# Mutating an antibody Fv against Microbacterium SseB

The target was an SseB protein N-terminal domain-containing protein from Microbacterium.

Target sequence: MDTENLDNAPVLVAELDRLHADAGGAGIDGEIAVWKAATRLGVWFFINRGTDDAVVPYAVQPPGMAPVVCVYSCRERAAAAAAALGQGEDVVFGLLTPKALEYALALGERGAGGIVLDHPRIGLWTPMANVSRFGAWLVPQSAIRRVSADEA

Starting heavy and light chains, each numbered sequentially: VH: EVQLVESGGGLVQPGGSLRLSCAASGFTVSDYAMHWVRQAPGKGLEWVARINISGGKIRYADSVKGRFTISADTSKNTAYLQMNSLRAEDTAVYYCARFDSGDYNLVAGFHYWGQGTLVTVSS VL: DIQMTQSPSSLSASVGDRVTITCRASQDDPGVGFKVFAWYQQKPGKAPKLLIYWNSFLQSGVPSRFSGSGSGTDFTLTISSLQPEDFATYYCQQLYDGKFTFGQGTKVEIK

Structure prediction before any mutation:
Amino acid sequence: MDTENLDNAPVLVAELDRLHADAGGAGIDGEIAVWKAATRLGVWFFINRGTDDAVVPYAVQPPGMAPVVCVYSCRERAAAAAAALGQGEDVVFGLLTPKALEYALALGERGAGGIVLDHPRIGLWTPMANVSRFGAWLVPQSAIRRVSADEA
Amino acid sequence: EVQLVESGGGLVQPGGSLRLSCAASGFTVSDYAMHWVRQAPGKGLEWVARINISGGKIRYADSVKGRFTISADTSKNTAYLQMNSLRAEDTAVYYCARFDSGDYNLVAGFHYWGQGTLVTVSS
Amino acid sequence: DIQMTQSPSSLSASVGDRVTITCRASQDDPGVGFKVFAWYQQKPGKAPKLLIYWNSFLQSGVPSRFSGSGSGTDFTLTISSLQPEDFATYYCQQLYDGKFTFGQGTKVEIK
């Protein structure tokens, strides 16, 4: 993964928490605001439950539903989730957000029903059909404030 | 054309040692993880070990931990399995194998295999 | 660890028959997530050959009479019309939590 030394600026990550807290009574518009902000992060993080030569992303599977892939807004949140699974930080990997969207859609073809943000901290999920529309919210990567993994 | 060729199998007494080699061609071993999978006579397949040279990431099956060591020599484009303290239950054909990695490494199955090398552990 | 059980362990069939082999993973998996299966064919004296990866995707060069399906802990390999070259032993394999586990195999023999 070519994003090993990248992370999202903490102010952008904290904005997700604020938008999520504000969305409690706003219905679909509040959820859209959170996902739009997440899509404008530079990097999405995932937890690998396979091997580095055969990636299987961590997903949760509510009863009677297809698996929902876990996406994390920063390395710290992904690492905390990996630790809860008994894994080290080495299972965390990042993708630049345009590639992360392509990856999520490819997982949809492999049976994923959607994605969930920062499980369990935020826990907002969306069906894969909605993810196909997120590309319209992308901004050029040069316009996104990012940090090195050491600074985050 | 990807090819894997195992060698080094043979007859060895219990408690003995043997080193298997997996010579690779058509790709560079440092770009992939290399695996060993074994099959006892008349039995099913059992994964043994893997190495990813690029990250130094090594994993073993519980049945071989502490007795087997996987390694690689990038100058010879070859992976190795050093087997120590051999037991009768280690008798098997040993295969070298590799995934056919696609975008995001979403292929989760061994596409490339060698022809195997037989290890017999018997008094 | 995950245990993999194939059914049946062997079967006899004729050319043209529809053959179904099932594979069940144990339920003591502490994590919820993708169950990622592969299927292999092995002929005597040969290395295994990958047929199906990620539950239902057909490997390049594998005939379309092979298909994979299933979800949760139960997965199925189907051969829609058995051909002479299909008499072999078939193995399922799961990848989960960095571990590879194979089923015990199903031998398909000519009737």

All structures and outcomes here are computed predictions, untested by experiment.

## 1. Light G31→D + V32→E + D97→N

Light G31 had no lasting contact, light V32 grazed target Y58, A59 and Q61, and light D97 held target R49 through a salt bridge and a backbone hydrogen bond. The variant ranked better and became the baseline.

Light E32 took over the salt bridge and lay against target Y58. Light N97 kept the backbone bond and reached target Q87, while light D31 bonded to the backbone of target Q61. Anchoring CDR-L1 probably helped, though no single mutation can be credited.

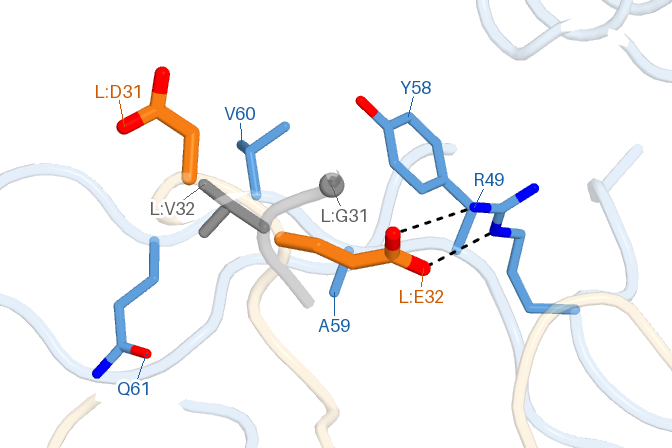
Light V32→E and G31→D beside target R49, Y58 and Q61, with old side chains gray, new ones orange and target residues blue. In every panel, a dashed line is a polar contact in that particular model; the description keeps to bonds found in a majority of the models.

## 2. Heavy V107→A

Heavy V107, in CDR-H3, rested against target A54 and V56. Alanine was predicted to improve binding and was carried forward.

It gave up target V56 but gained a backbone hydrogen bond with target V55. The smaller side chain likely let the main chains approach.

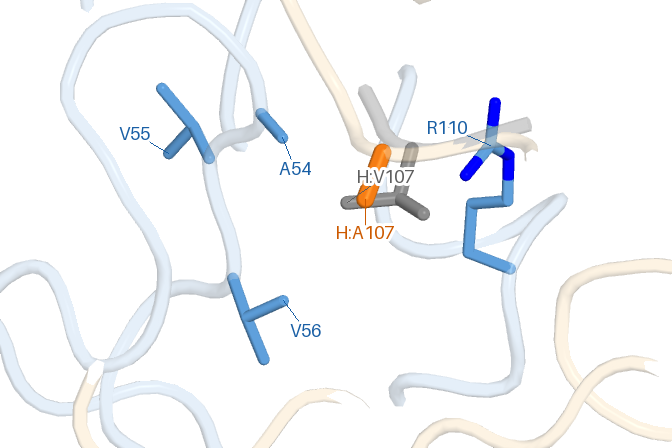
Heavy V107→A near target A54, V55 and V56.

## 3. Light D31→N + E32→V + K99→P

Light D31 bonded to target Q61, light E32 paired with target R49, and light K99 lay outside the interface. This variant ranked far worse and was dropped.

Light N31 kept its bond, but light V32 lost the salt bridge and target Y58. That loss may have mattered, as might proline's constraint on CDR-L3.

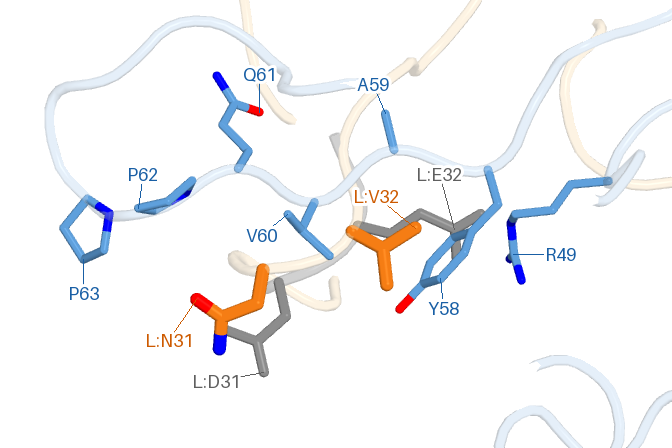
Light E32→V and D31→N near target R49, Y58 and Q61.

## 4. Light E32→D + Y53→R + G98→S

Light E32 touched target R49 and Y58, framework residue light Y53 brushed target R110, and light G98 bonded to the backbone of target R49. Together the mutations were predicted to impair binding severely.

Light D32 kept the salt bridge without reaching target Y58, light R53 found no partner, and light S98 lost the backbone bond. Heavy A107 also let go of the target. Preserving the charge pair was apparently not enough.

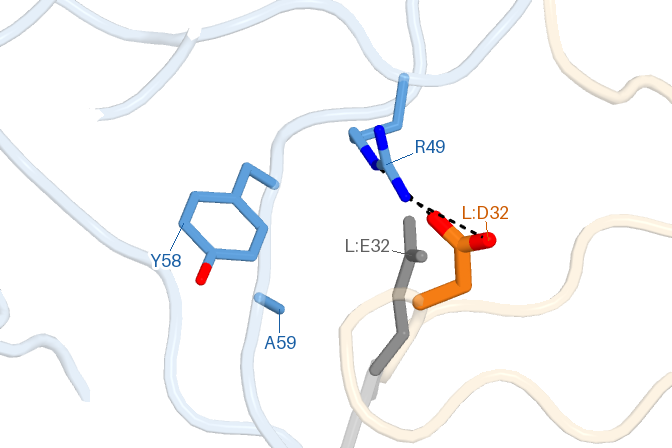
Light E32→D beside target R49, Y58 and A59.

## 5. Heavy F99→Y + light E32→L + light L95→E

Heavy F99 touched target A54, light E32 paired with target R49, and light L95 covered target G50, A54 and V56. The ranking hardly moved, so the baseline stayed.

Heavy Y99 kept its contact, and light E95 hydrogen-bonded to target T51. Light L32 could not form the salt bridge, but light D29 supplied one, perhaps compensating.

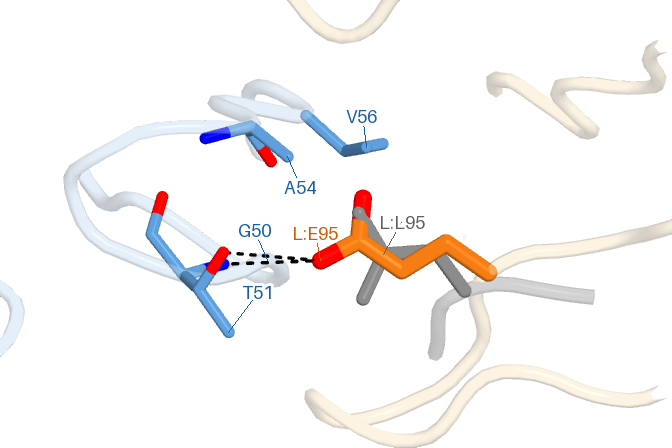
Light L95→E among target G50, T51, A54 and V56.

## 6. Heavy L106→V + light F57→L

Heavy L106 lay against target V55 and the helix residues Y103, L107 and R110; light F57 also met target R110. Predicted binding was essentially unchanged, and neither mutation was kept.

Heavy V106 retained target L107 and R110, while light L57 only skimmed target R110. Somewhat smaller hydrophobic side chains seemed adequate here.

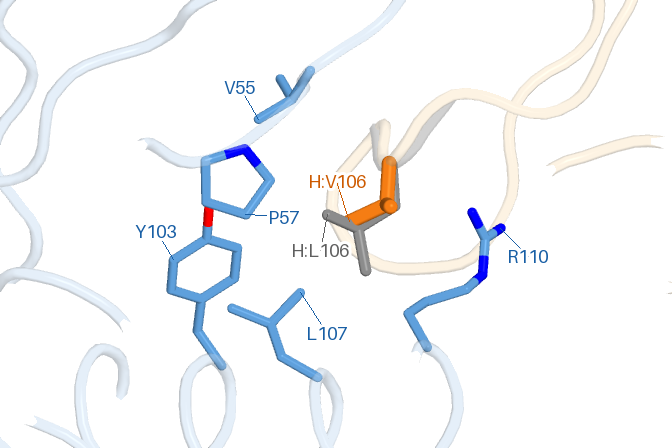
Heavy L106→V near target V55, Y103, L107 and R110.

## 7. Heavy Y104→F + N105→K

Heavy Y104 sat on the target helix at E102, Y103 and A106, and heavy N105 bonded to the backbone of target V55. The pair ranked better, giving a new baseline.

Heavy F104 kept the same partners. Heavy K105 kept the backbone bond and leaned against target D53. Lysine may suit that acidic loop, although no salt bridge appeared, or shedding the hydroxyl may have eased burial of the ring.

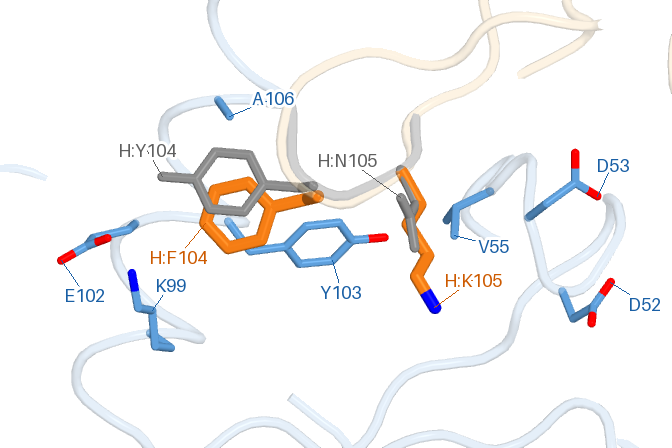
Heavy Y104→F and N105→K with target D53, V55, E102, Y103 and A106.

## 8. Heavy K105→L + light W54→E

Heavy K105 engaged target D53 and V55. Light W54, in CDR-L2, covered target P57 and R110 and hydrogen-bonded to the latter's backbone. A large impairment of binding was predicted.

Light E54 formed a salt bridge with target R110, but heavy L105 and A107 lost their bonds to target V55. The new charge pair presumably could not replace the tryptophan's broad surface and the backbone pairing.

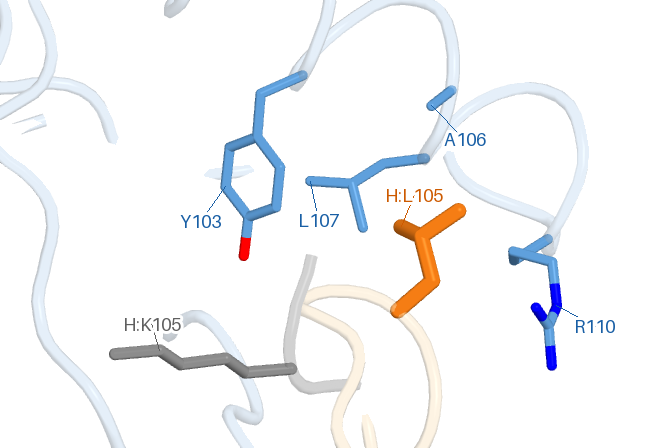
Heavy K105→L near target Y103, L107 and R110, with the old binder laid onto the new pose.

## 9. Heavy L106→S + light F34→S

Heavy L106 touched target V55, L107 and R110, while light F34 nestled among target P57, A59, P67, G111 and A112. The double serine variant ranked far worse.

Its position on the target was too uncertain to read contacts from. Removing so much nonpolar surface plausibly undid the interface's hydrophobic core.

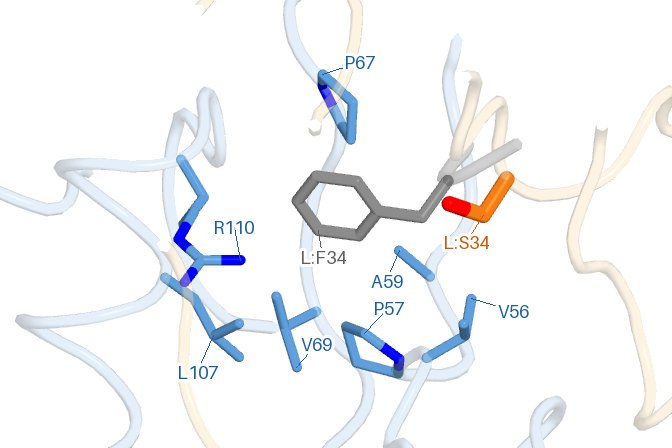
Light F34→S near target P57, A59 and P67, with the variant laid onto the earlier design's pose.

## 10. Heavy F104→I + light G98→I

Heavy F104 spanned target E102, Y103 and A106, and light G98 bonded to target R49. These isoleucines were predicted to impair binding.

Heavy I104 reached only target Y103, and light I98 traded the backbone bond for contact with target G50. Either poorer coverage of the helix or a stiffer CDR-L3 could have been responsible.

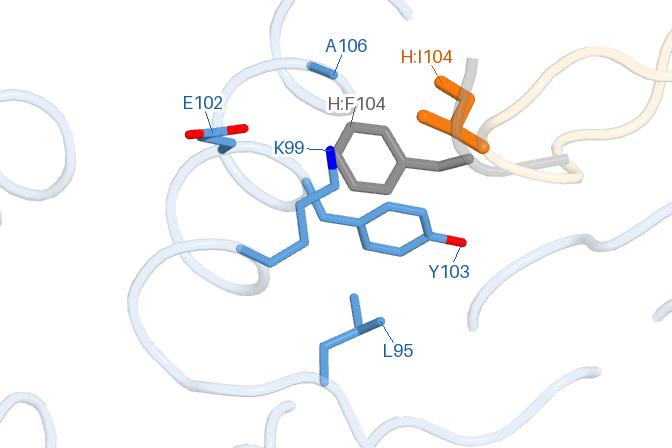
Heavy F104→I beside target E102, Y103 and A106.

## 11. Heavy S101→N + heavy L106→V + light L95→Y

Heavy S101 hydrogen-bonded to the backbone of target D53, heavy L106 bridged the target's loop and helix, and light L95 covered target G50, A54 and V56. The result ranked far below the baseline.

Heavy N101 and light Y95 both added hydrogen bonds to the loop, yet heavy K105 lost its backbone bond with target V55. Since heavy V106 had been tolerated earlier, crowding by the enlarged side chains was a possible cause.

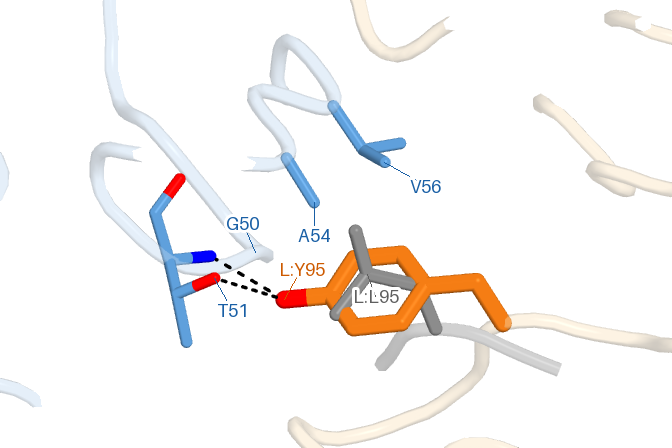
Light L95→Y among target G50, T51, A54 and V56.

## 12. Heavy A33→Y + light F57→E + light G98→T

Heavy A33 touched target D53, light F57 met target R110, and light G98 bonded to target R49. The combination ranked worse.

Light T98 kept its bond, but light E57 failed to pair with target R110. Heavy Y33 extended to target T51, and heavy R50 and N52 lost their polar bonds to the target's aspartates, suggesting that the ring intruded on them.

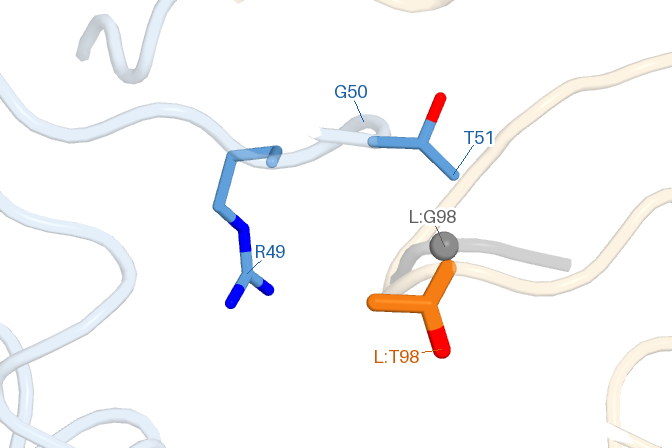
Light G98→T beside target R49, G50 and T51.

## 13. Heavy A107→V

Heavy A107 touched target A54 and bonded to the backbone of target V55. Restoring valine was predicted to impair binding.

The bond to target V55 disappeared, mirroring variant 2 and supporting the inference that this position needs little bulk.

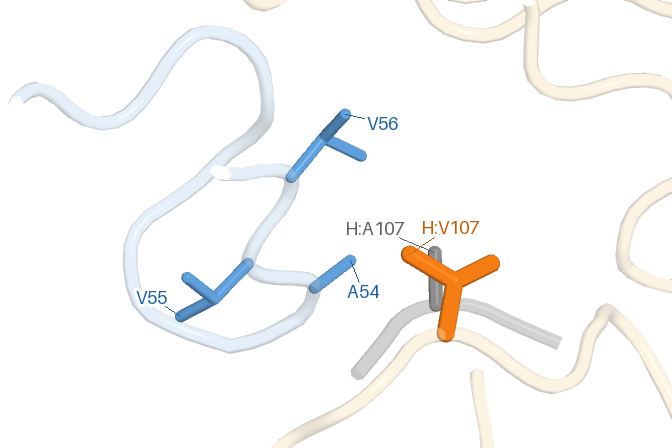
Heavy A107→V near target A54, V55 and V56.

## 14. Light F34→R + N97→Y + F100→L

Light F34 filled the patch around target P57 and P67, light N97 bonded to target R49, and light F100 touched target T51. The variant ranked much worse.

Light Y97 kept its bond, but light R34 retained only target A59, light L100 lost contact, and light E32 left target R49. Placing a charge in a nonpolar patch was a likely contributor.

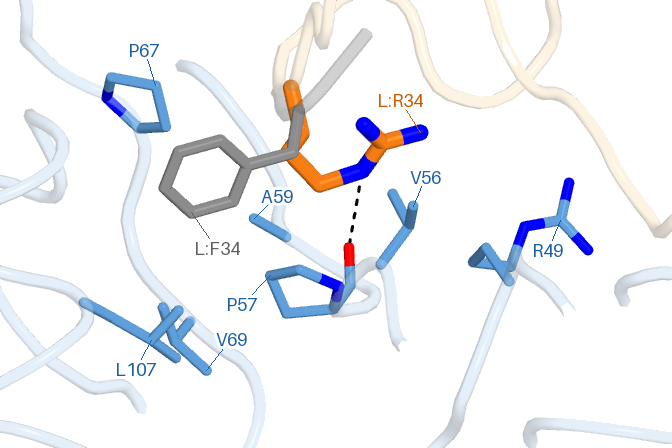
Light F34→R near target P57, A59 and P67.

## 15. Heavy R50→L

Heavy R50, in CDR-H2, touched target T51 and formed salt bridges with target D52 and D53. Leucine left the ranking about level and was not adopted.

The salt bridges vanished, leaving only a glancing contact with target T51. They may have returned little more than the cost of stripping water from the charges.

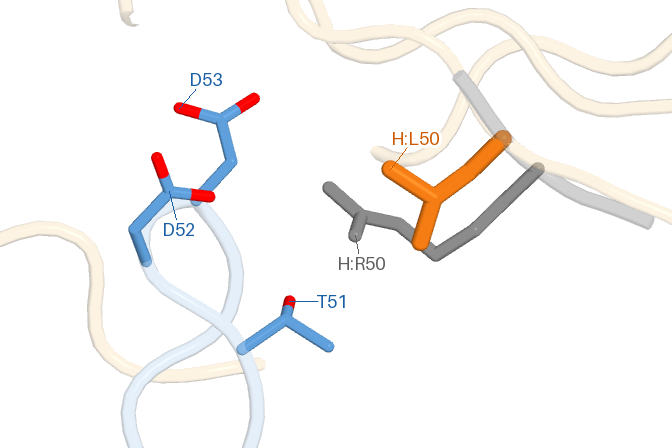
Heavy R50→L beside target T51, D52 and D53.

## 16. Heavy F99→S

Heavy F99, at the base of CDR-H3, touched only target A54. Serine was predicted to impair binding greatly.

It hydrogen-bonded to target D53, but heavy L106 and A107 lost their hold on target V55. Since tyrosine was tolerated in variant 5, an aromatic ring here probably supported the shape of CDR-H3.

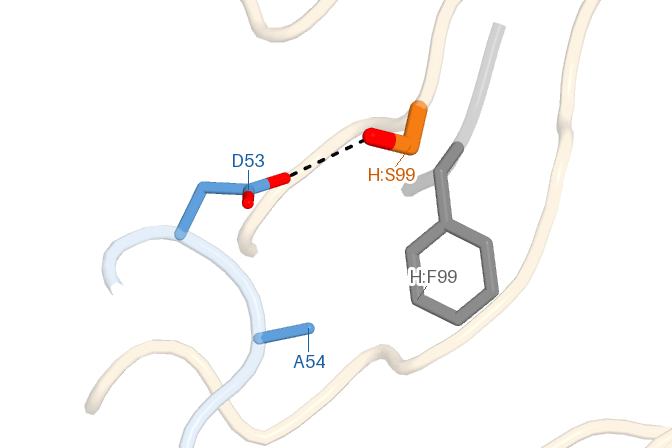
Heavy F99→S near target D53 and A54.

## 17. Heavy F104→W

Heavy F104 lay on target E102, Y103 and A106. With tryptophan, predicted binding stayed about the same, as did the baseline.

The larger ring reached target L95 and K99 but left target A106, apparently an even exchange.

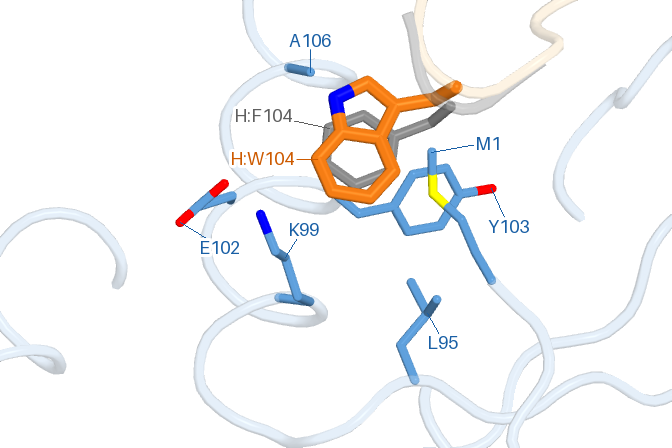
Heavy F104→W with target L95, K99, E102, Y103 and A106.

## The final design

Variant 7 was best overall and ranked far better than the start, with a confidently predicted interface. It carried heavy Y104→F + N105→K + V107→A and light G31→D + V32→E + D97→N.

Final sequences: VH: EVQLVESGGGLVQPGGSLRLSCAASGFTVSDYAMHWVRQAPGKGLEWVARINISGGKIRYADSVKGRFTISADTSKNTAYLQMNSLRAEDTAVYYCARFDSGDFKLAAGFHYWGQGTLVTVSS VL: DIQMTQSPSSLSASVGDRVTITCRASQDDPDEGFKVFAWYQQKPGKAPKLLIYWNSFLQSGVPSRFSGSGSGTDFTLTISSLQPEDFATYYCQQLYNGKFTFGQGTKVEIK

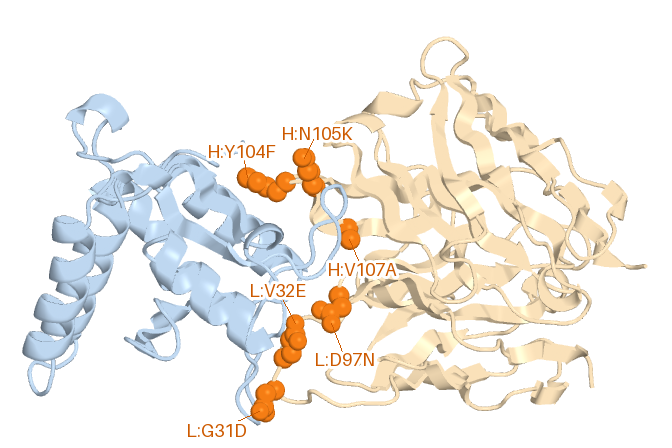
The final complex, with the target pale blue, the binder pale orange and side chains that differ from the start as orange spheres.

## What this target wants

The predictions favored close backbone pairing between CDR-H3 and target V55. The clearest evidence was for small alanine at heavy 107 and an aromatic ring at heavy 99.

Evidence from combined mutations favored hydrophobic cover: an aromatic at heavy 104 and leucine or valine at heavy 106 against the target helix, light F34 by target P57, and light W54 against target R110. Lysine at heavy 105 suited the loop around target D53. Around target R49, the preferred arrangement was a nearby acid such as light E32, with light N97 and G98 offering backbone bonds.

The predictions argued against serine at heavy 99 and valine at heavy 107 and, less directly, against replacing the hydrophobic anchors with polar residues, replacing light G98 or crowding the target's loop. Salt bridges and extra hydrogen bonds were poor guides by themselves: heavy R50 was dispensable, and new polar contacts did not rescue variants that lost backbone pairing with target V55.